Target, a 2Fe-2S ferredoxin-type domain-containing protein from Bacillales (possibly one domain of it): MGKFNIHVQPDNRTIESKEGNSILDIASQNGVKIKVGCKGGGCGICKIQVLEGEVERGITSRSVLSLEEIEQGYALSCKAEPKSDVVITYNRK

Starting nanobody (VHH): QVQLQESGGGLVQPGGSLRLSCAASGSLYDVTLMGWYRQAPGKQREPVAISNDDGKARYAEPVKGRFTISRDNAQNKVYLQMNSLKPEDTAVYYCWLFERSPFTSSWGQGTQVTVSS

The site lay mostly on the target's strands, taking in H7, Q9, N12, L51, E52, V87 and T89, along with P10 in a loop and Q72 in a helix. The nanobody met it with all three CDRs and part of its framework. Residues are numbered sequentially along each chain, not by an antibody scheme. All structures and binding effects here came from computation, not from experiment.

## Trial 1: R100K

Consider R100K in CDR3, which was predicted to leave binding about where it started. The binder's R100 had formed a salt bridge with the target's E52, whereas lysine kept the charge but only grazed that residue. The bridge therefore seemed to contribute little. The starting sequence remained the best design so far.

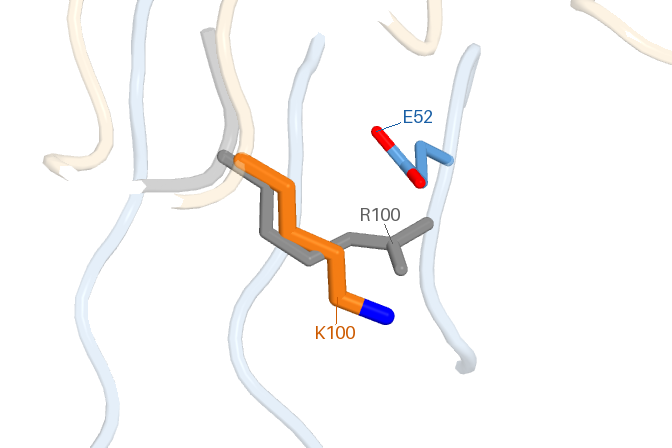
R100K is shown beside the target's E52, with the old side chain gray, the new one orange and target residues blue. Each close-up shows one of several predicted models, with close polar atoms joined by dashes; some don't hold up in repeat predictions, and the text doesn't count them.

## Trial 2: I50F, R58N, F103L

For the variant with I50F and R58N in CDR2 and F103L in CDR3, the interface was predicted to bind better. F50 kept isoleucine's contact with the target's L51 and also reached T89, plausibly covering more of the strand surface. N58 still lay against target L51 and bonded to the Q72 backbone, but gave up arginine's hydrogen bonds to the V50 and L51 backbone. L103 touched only target H7, where phenylalanine had also covered N5, T14 and D85.

Nearby, the binder's Y59 gained backbone hydrogen bonds to target Q49 and Q72. No single replacement could be credited, and all three were carried forward.

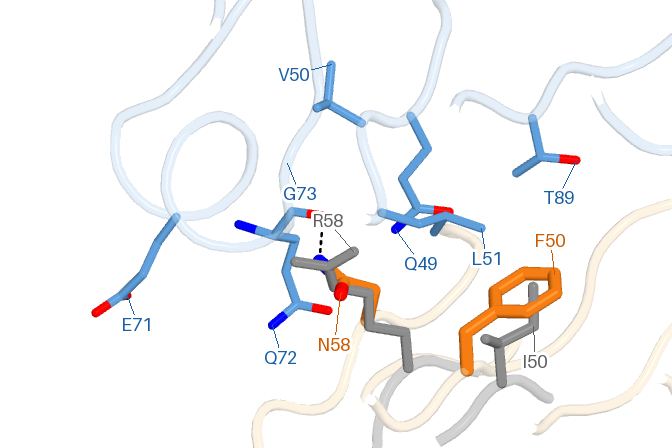
R58N and I50F are shown with target residues including L51, Q72 and T89.

## Trial 3: D53R

Following D53R in CDR2, the complex showed improved predicted binding. Neither side chain made a lasting contact with the target, although the binder's W96 gained a hydrogen bond to target Q9. The charge reversal may have acted at a distance, but the contacts did not explain the gain. R53 was kept.

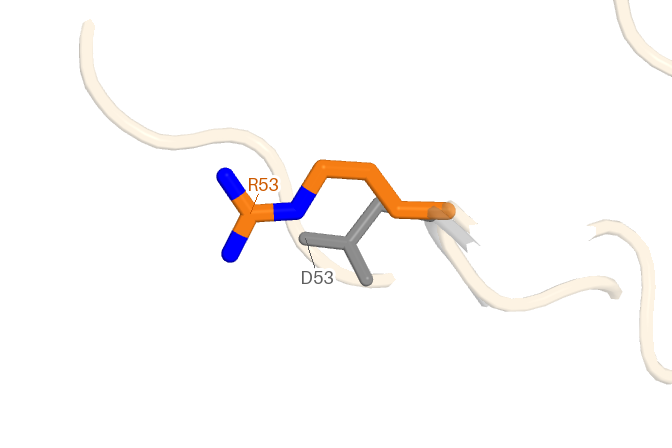
D53R is shown with no target residue near enough to draw.

## Trial 4: F98Q

Binding was evaluated for F98Q in CDR3, which hurt it badly in the prediction. F98 had rested against the target's H7, Q9 and V87, and with glutamine the nanobody could no longer be placed reliably. A flexible amide probably could not substitute for a flat, nonpolar ring on this patch. F98 stayed.

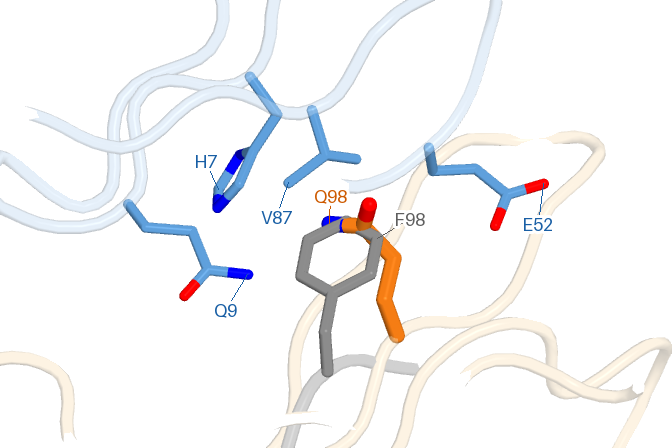
F98Q is shown with the target's H7, Q9, E52 and V87.

## Trial 5: A57T, Y59E, F98K

Consider A57T and Y59E in CDR2 with F98K in CDR3, which together were predicted to weaken binding greatly. No dependable binding arrangement emerged. The binder's A57 had only brushed target Q72, while Y59 had made backbone hydrogen bonds to Q49, Q72 and Y74. Losing the F98 ring may have sufficed, as in trial 4, though the CDR2 changes could have contributed. None was retained.

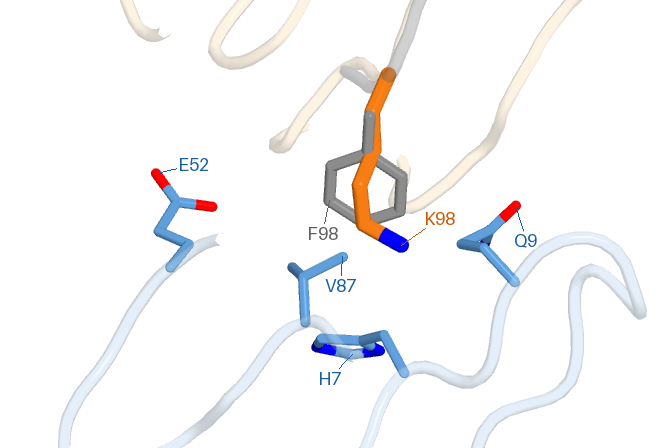
F98K, with the variant laid onto the earlier design's pose, is shown near the target's H7, Q9, E52 and V87.

## Trial 6: T32K, F50Y, F98S

For the variant with T32K in CDR1, F50Y and F98S, predicted binding was far worse, and its position on the target was uncertain. The replacements removed the threonine that hydrogen-bonded to target E52, added a hydroxyl to the ring lying on L51 and T89, and put a small polar residue at binder position 98. The last was again the likeliest cause, but was not isolated. The trial 3 design stood.

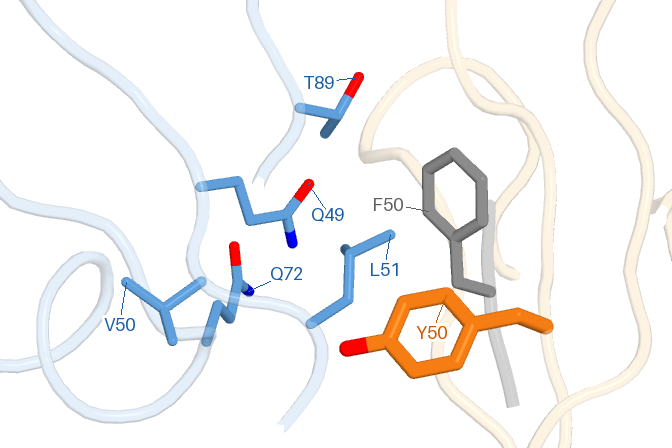
F50Y is shown with target residues including L51 and T89.

## Trial 7: L28V, N58Y, E99Q

Following L28V in CDR1, N58Y in CDR2 and E99Q in CDR3, the complex showed improved computed binding. Binder positions 28 and 99 had no stable target contact before or after. Y58 traded asparagine's hydrogen bond to the target's Q72 backbone for packing across L51, Q72 and G73, a surface that could suit a broad ring because glycine leaves its backbone exposed.

The binder's A57 gained a backbone hydrogen bond to target Q72, and L33 reached E52, while W96 lost its bond to Q9. Y58 offered the most visible explanation, though its share was not separated from the others. This became the best design so far.

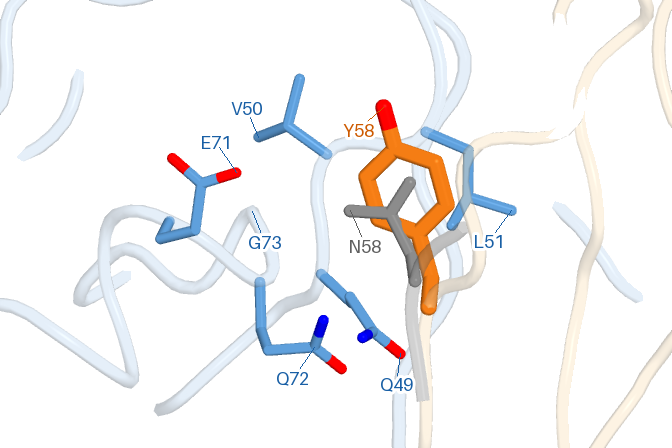
N58Y is shown with target residues including L51, Q72 and G73.

## Trial 8: F50I, A57V, L103F

Binding was evaluated for F50I, A57V and L103F, which together caused a large predicted loss. I50 kept the target's L51 but no longer reached T89. V57 lost the backbone hydrogen bond to target Q72, perhaps because a branched side chain crowded the approach, and the binder's Y59 lost its bond to Q49. F103 spread over target N5, H7, T14 and D85 and bonded to the T14 backbone, yet the variant as a whole fell short and was dropped.

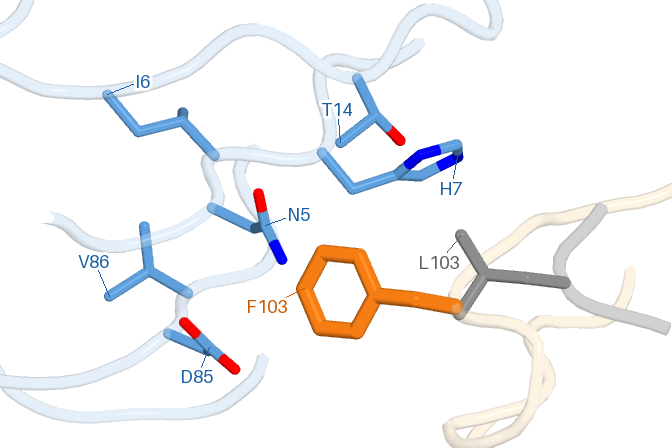
L103F is shown with target residues including N5, H7, T14 and D85.

## Trial 9: L33F, A57S, R100K

Consider L33F in CDR1 with A57S and R100K, a combination predicted to bind far worse and left without a trustworthy pose. The binder's L33 had fitted against target L51, E52 and V87, where a rigid ring may have been too bulky. A57S altered a residue bonded through its backbone to target Q72. R100K had been tolerated alone in the starting design, which cast more suspicion on the other two. All were discarded.

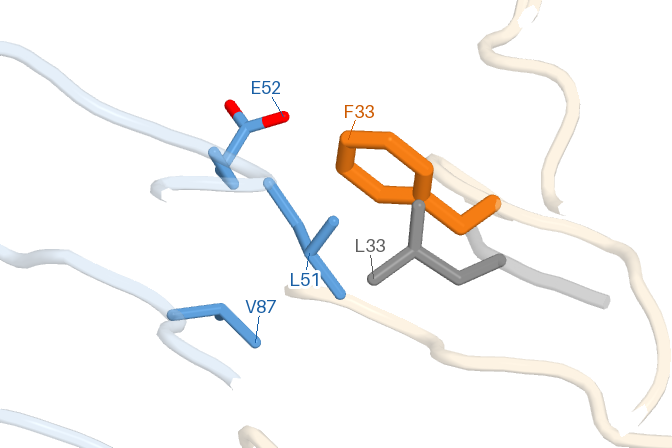
L33F is shown with the target's L51, E52 and V87.

## Trial 10: Y58W, W96F, L103G

For the variant with Y58W, W96F and L103G, the interface was modelled as binding much worse, with no convincing placement on the target. The ring on target L51, Q72 and G73 grew, the ring on Q9 shrank, and the side chain on H7 vanished. Crowding, lost packing or a floppier CDR3 could each have been responsible. The trial 7 design stood.

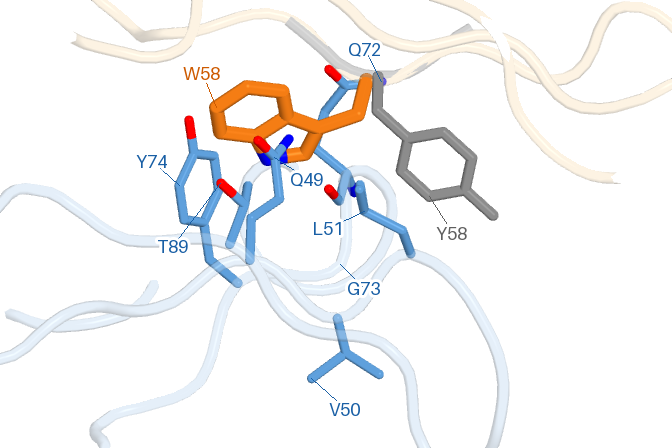
Y58W, with the variant laid onto the earlier design's pose, is shown near target residues including L51, Q72 and G73.

## Trial 11: T32S, Y58R, L103F

Following T32S, Y58R and L103F, the complex showed impaired predicted binding. S32 preserved the hydrogen bond to target E52. R58 bonded to the target's V50 backbone and lay along Q72 and G73, but left L51, while F103 again covered the wider patch around H7. The binder's K56, A57 and E61 lost hydrogen bonds involving backbone at target E71, Q72 and Y74 respectively, suggesting a looser fit along that edge. The replacements were not kept.

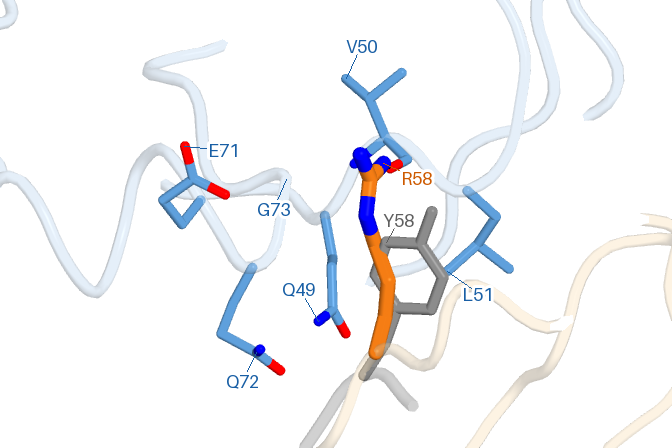
Y58R is shown with target residues including V50, L51, Q72 and G73.

## Trial 12: L103F

Binding was evaluated for L103F alone, which hurt it in the prediction. Phenylalanine added target N5, T14 and D85 to leucine's contact with H7. Elsewhere, some contacts formed, but the binder's L33 left target E52, Y37 left P10, and E61 lost its backbone bond to Y74. The larger ring may have gained its mostly polar patch at the expense of the overall fit. It could also account for part of the losses in trials 8 and 11. L103 stayed.

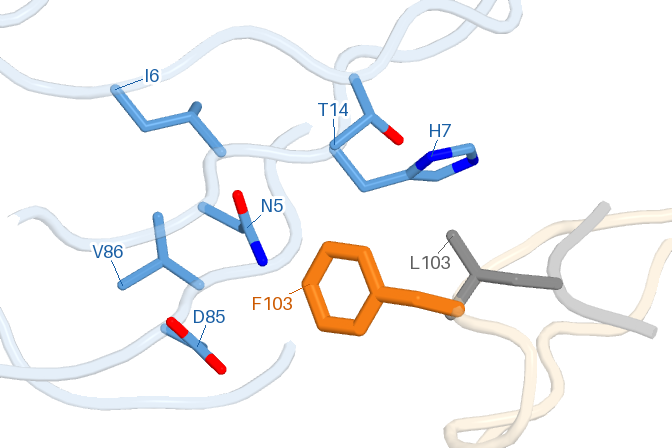
L103F is shown with target residues including N5, H7, T14 and D85.

## Trial 13: F50Y, Y59H, F98W

Consider F50Y, Y59H and F98W, which together lowered predicted binding sharply. The nanobody shifted on the target. Y50 added a hydrogen bond to target T89 and contact with Q9, while W98 bonded to H7 and kept V87 but left Q9. H59 lost tyrosine's backbone bonds to target Q49, Q72 and Y74, and the binder's T32 lost its bond to E52. The new hydrogen bonds apparently did not make up for the displacement, and the variant was set aside.

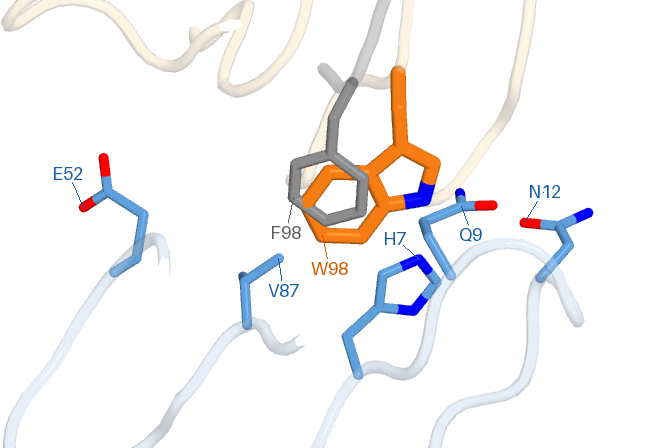
F98W is shown with target residues including H7, Q9 and V87.

## Trial 14: Y58F

For the Y58F variant, the interface was predicted to bind much as before. Phenylalanine held on to the target's L51 and Q72 and lost only G73. This suggested that the hydroxyl added little to what the ring provided. With no clear gain, Y58 remained.

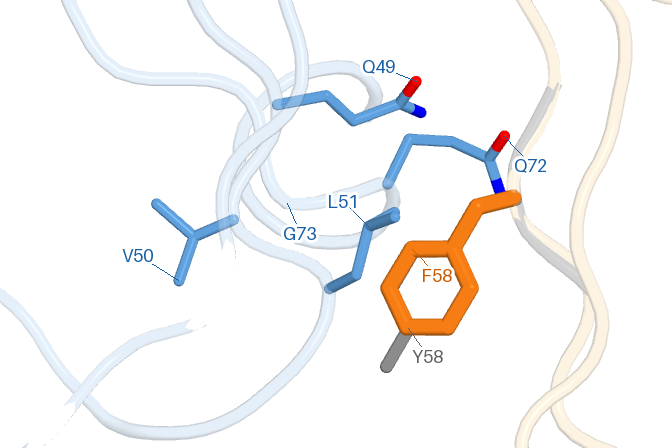
Y58F is shown with target residues including L51, Q72 and G73.

## Trial 15: L33P, L103H, S105T

Following L33P in CDR1 and L103H and S105T in CDR3, the complex showed weaker computed binding. P33 kept target L51 and V87 but not E52, and its neighbour T32 lost its hydrogen bond to E52, possibly because proline constrained the loop. H103 added a hydrogen bond to target H7. T105 still bonded to target N12, but lost serine's bond to Q9 and its backbone bond to N12. None was carried forward.

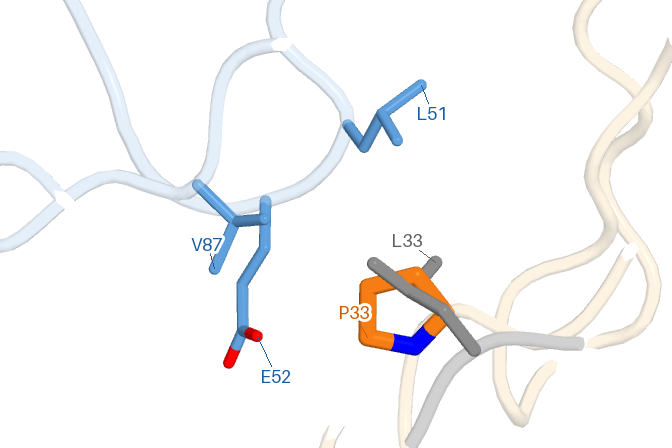
L33P is shown with the target's L51, E52 and V87.

## Trial 16: T32S, L33H, Y58F

Binding was evaluated for T32S, L33H and Y58F, which together hurt it severely in the prediction. S32 scarcely reached target E52. H33 lay on target L51 and E52 and bonded to the L51 backbone, but left V87. F58 behaved as before, while the binder's K56 lost its salt bridge to target E71 and F98 came off H7. Since Y58F alone had been neutral, CDR1 was the likelier source, perhaps through a polar ring sitting poorly on the nonpolar patch. The variant was dropped.

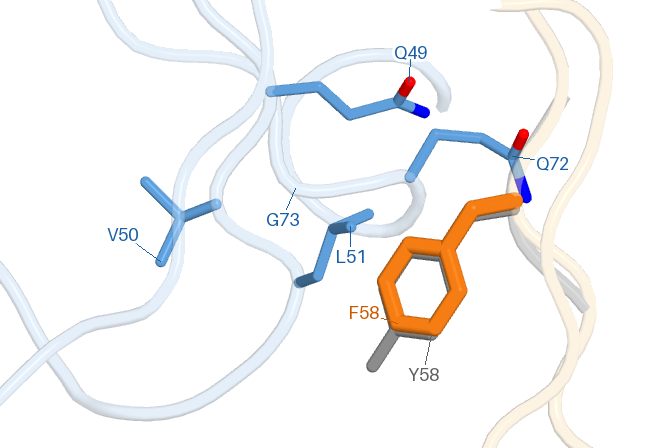
Y58F is shown with target residues including L51, Q72 and G73.

## The final design and what the target wants

The best design overall came from trial 7, carrying L28V, I50F, D53R, R58Y, E99Q and F103L relative to the start. Its interface was modelled with confidence, and it was predicted to bind far better than the starting nanobody.

Final sequence: QVQLQESGGGLVQPGGSLRLSCAASGSVYDVTLMGWYRQAPGKQREPVAFSNRDGKAYYAEPVKGRFTISRDNAQNKVYLQMNSLKPEDTAVYYCWLFQRSPLTSSWGQGTQVTVSS

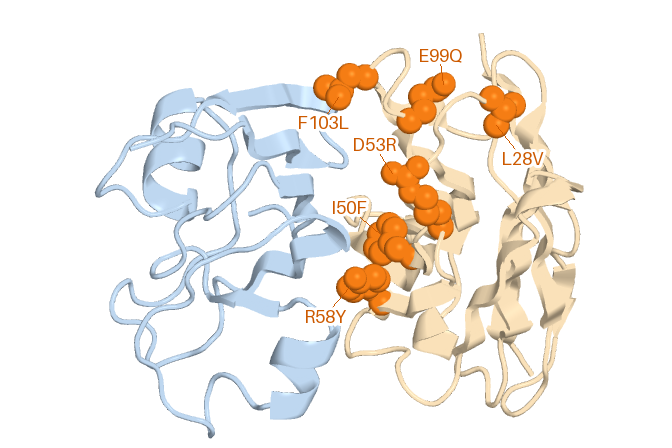
The whole final complex is shown with the target pale blue, the binder pale orange and the side chains that differ from the start as orange spheres.

The predictions favored nonpolar cover for the target's L51, V87 and their neighbours, supplied by binder L33, F50, F98 and a tyrosine or phenylalanine at 58. F98 had the clearest support: glutamine alone caused a large predicted loss, and every combination that replaced it also fared badly. At binder position 103, leucine against target H7 was preferred to phenylalanine, despite touching less.

Around that core, the favored design held target E52 with T32, Q9 and N12 with S105, and the stretch from E71 to Y74 with K56, A57, Y59 and E61. Its framework Y37 and W107 rested on target P10. R53 was favored without a direct contact, whereas the R100 salt bridge appeared dispensable in the starting design.

The predictions argued against polar side chains at binder position 98 and phenylalanine at 103. Less firmly, since these were tried only in combination, they discouraged replacing L33, F50 or Y59, or enlarging A57. Extra local contacts repeatedly failed to raise predicted binding when the backbone hydrogen bonds near target Q72 and Y74 were disturbed.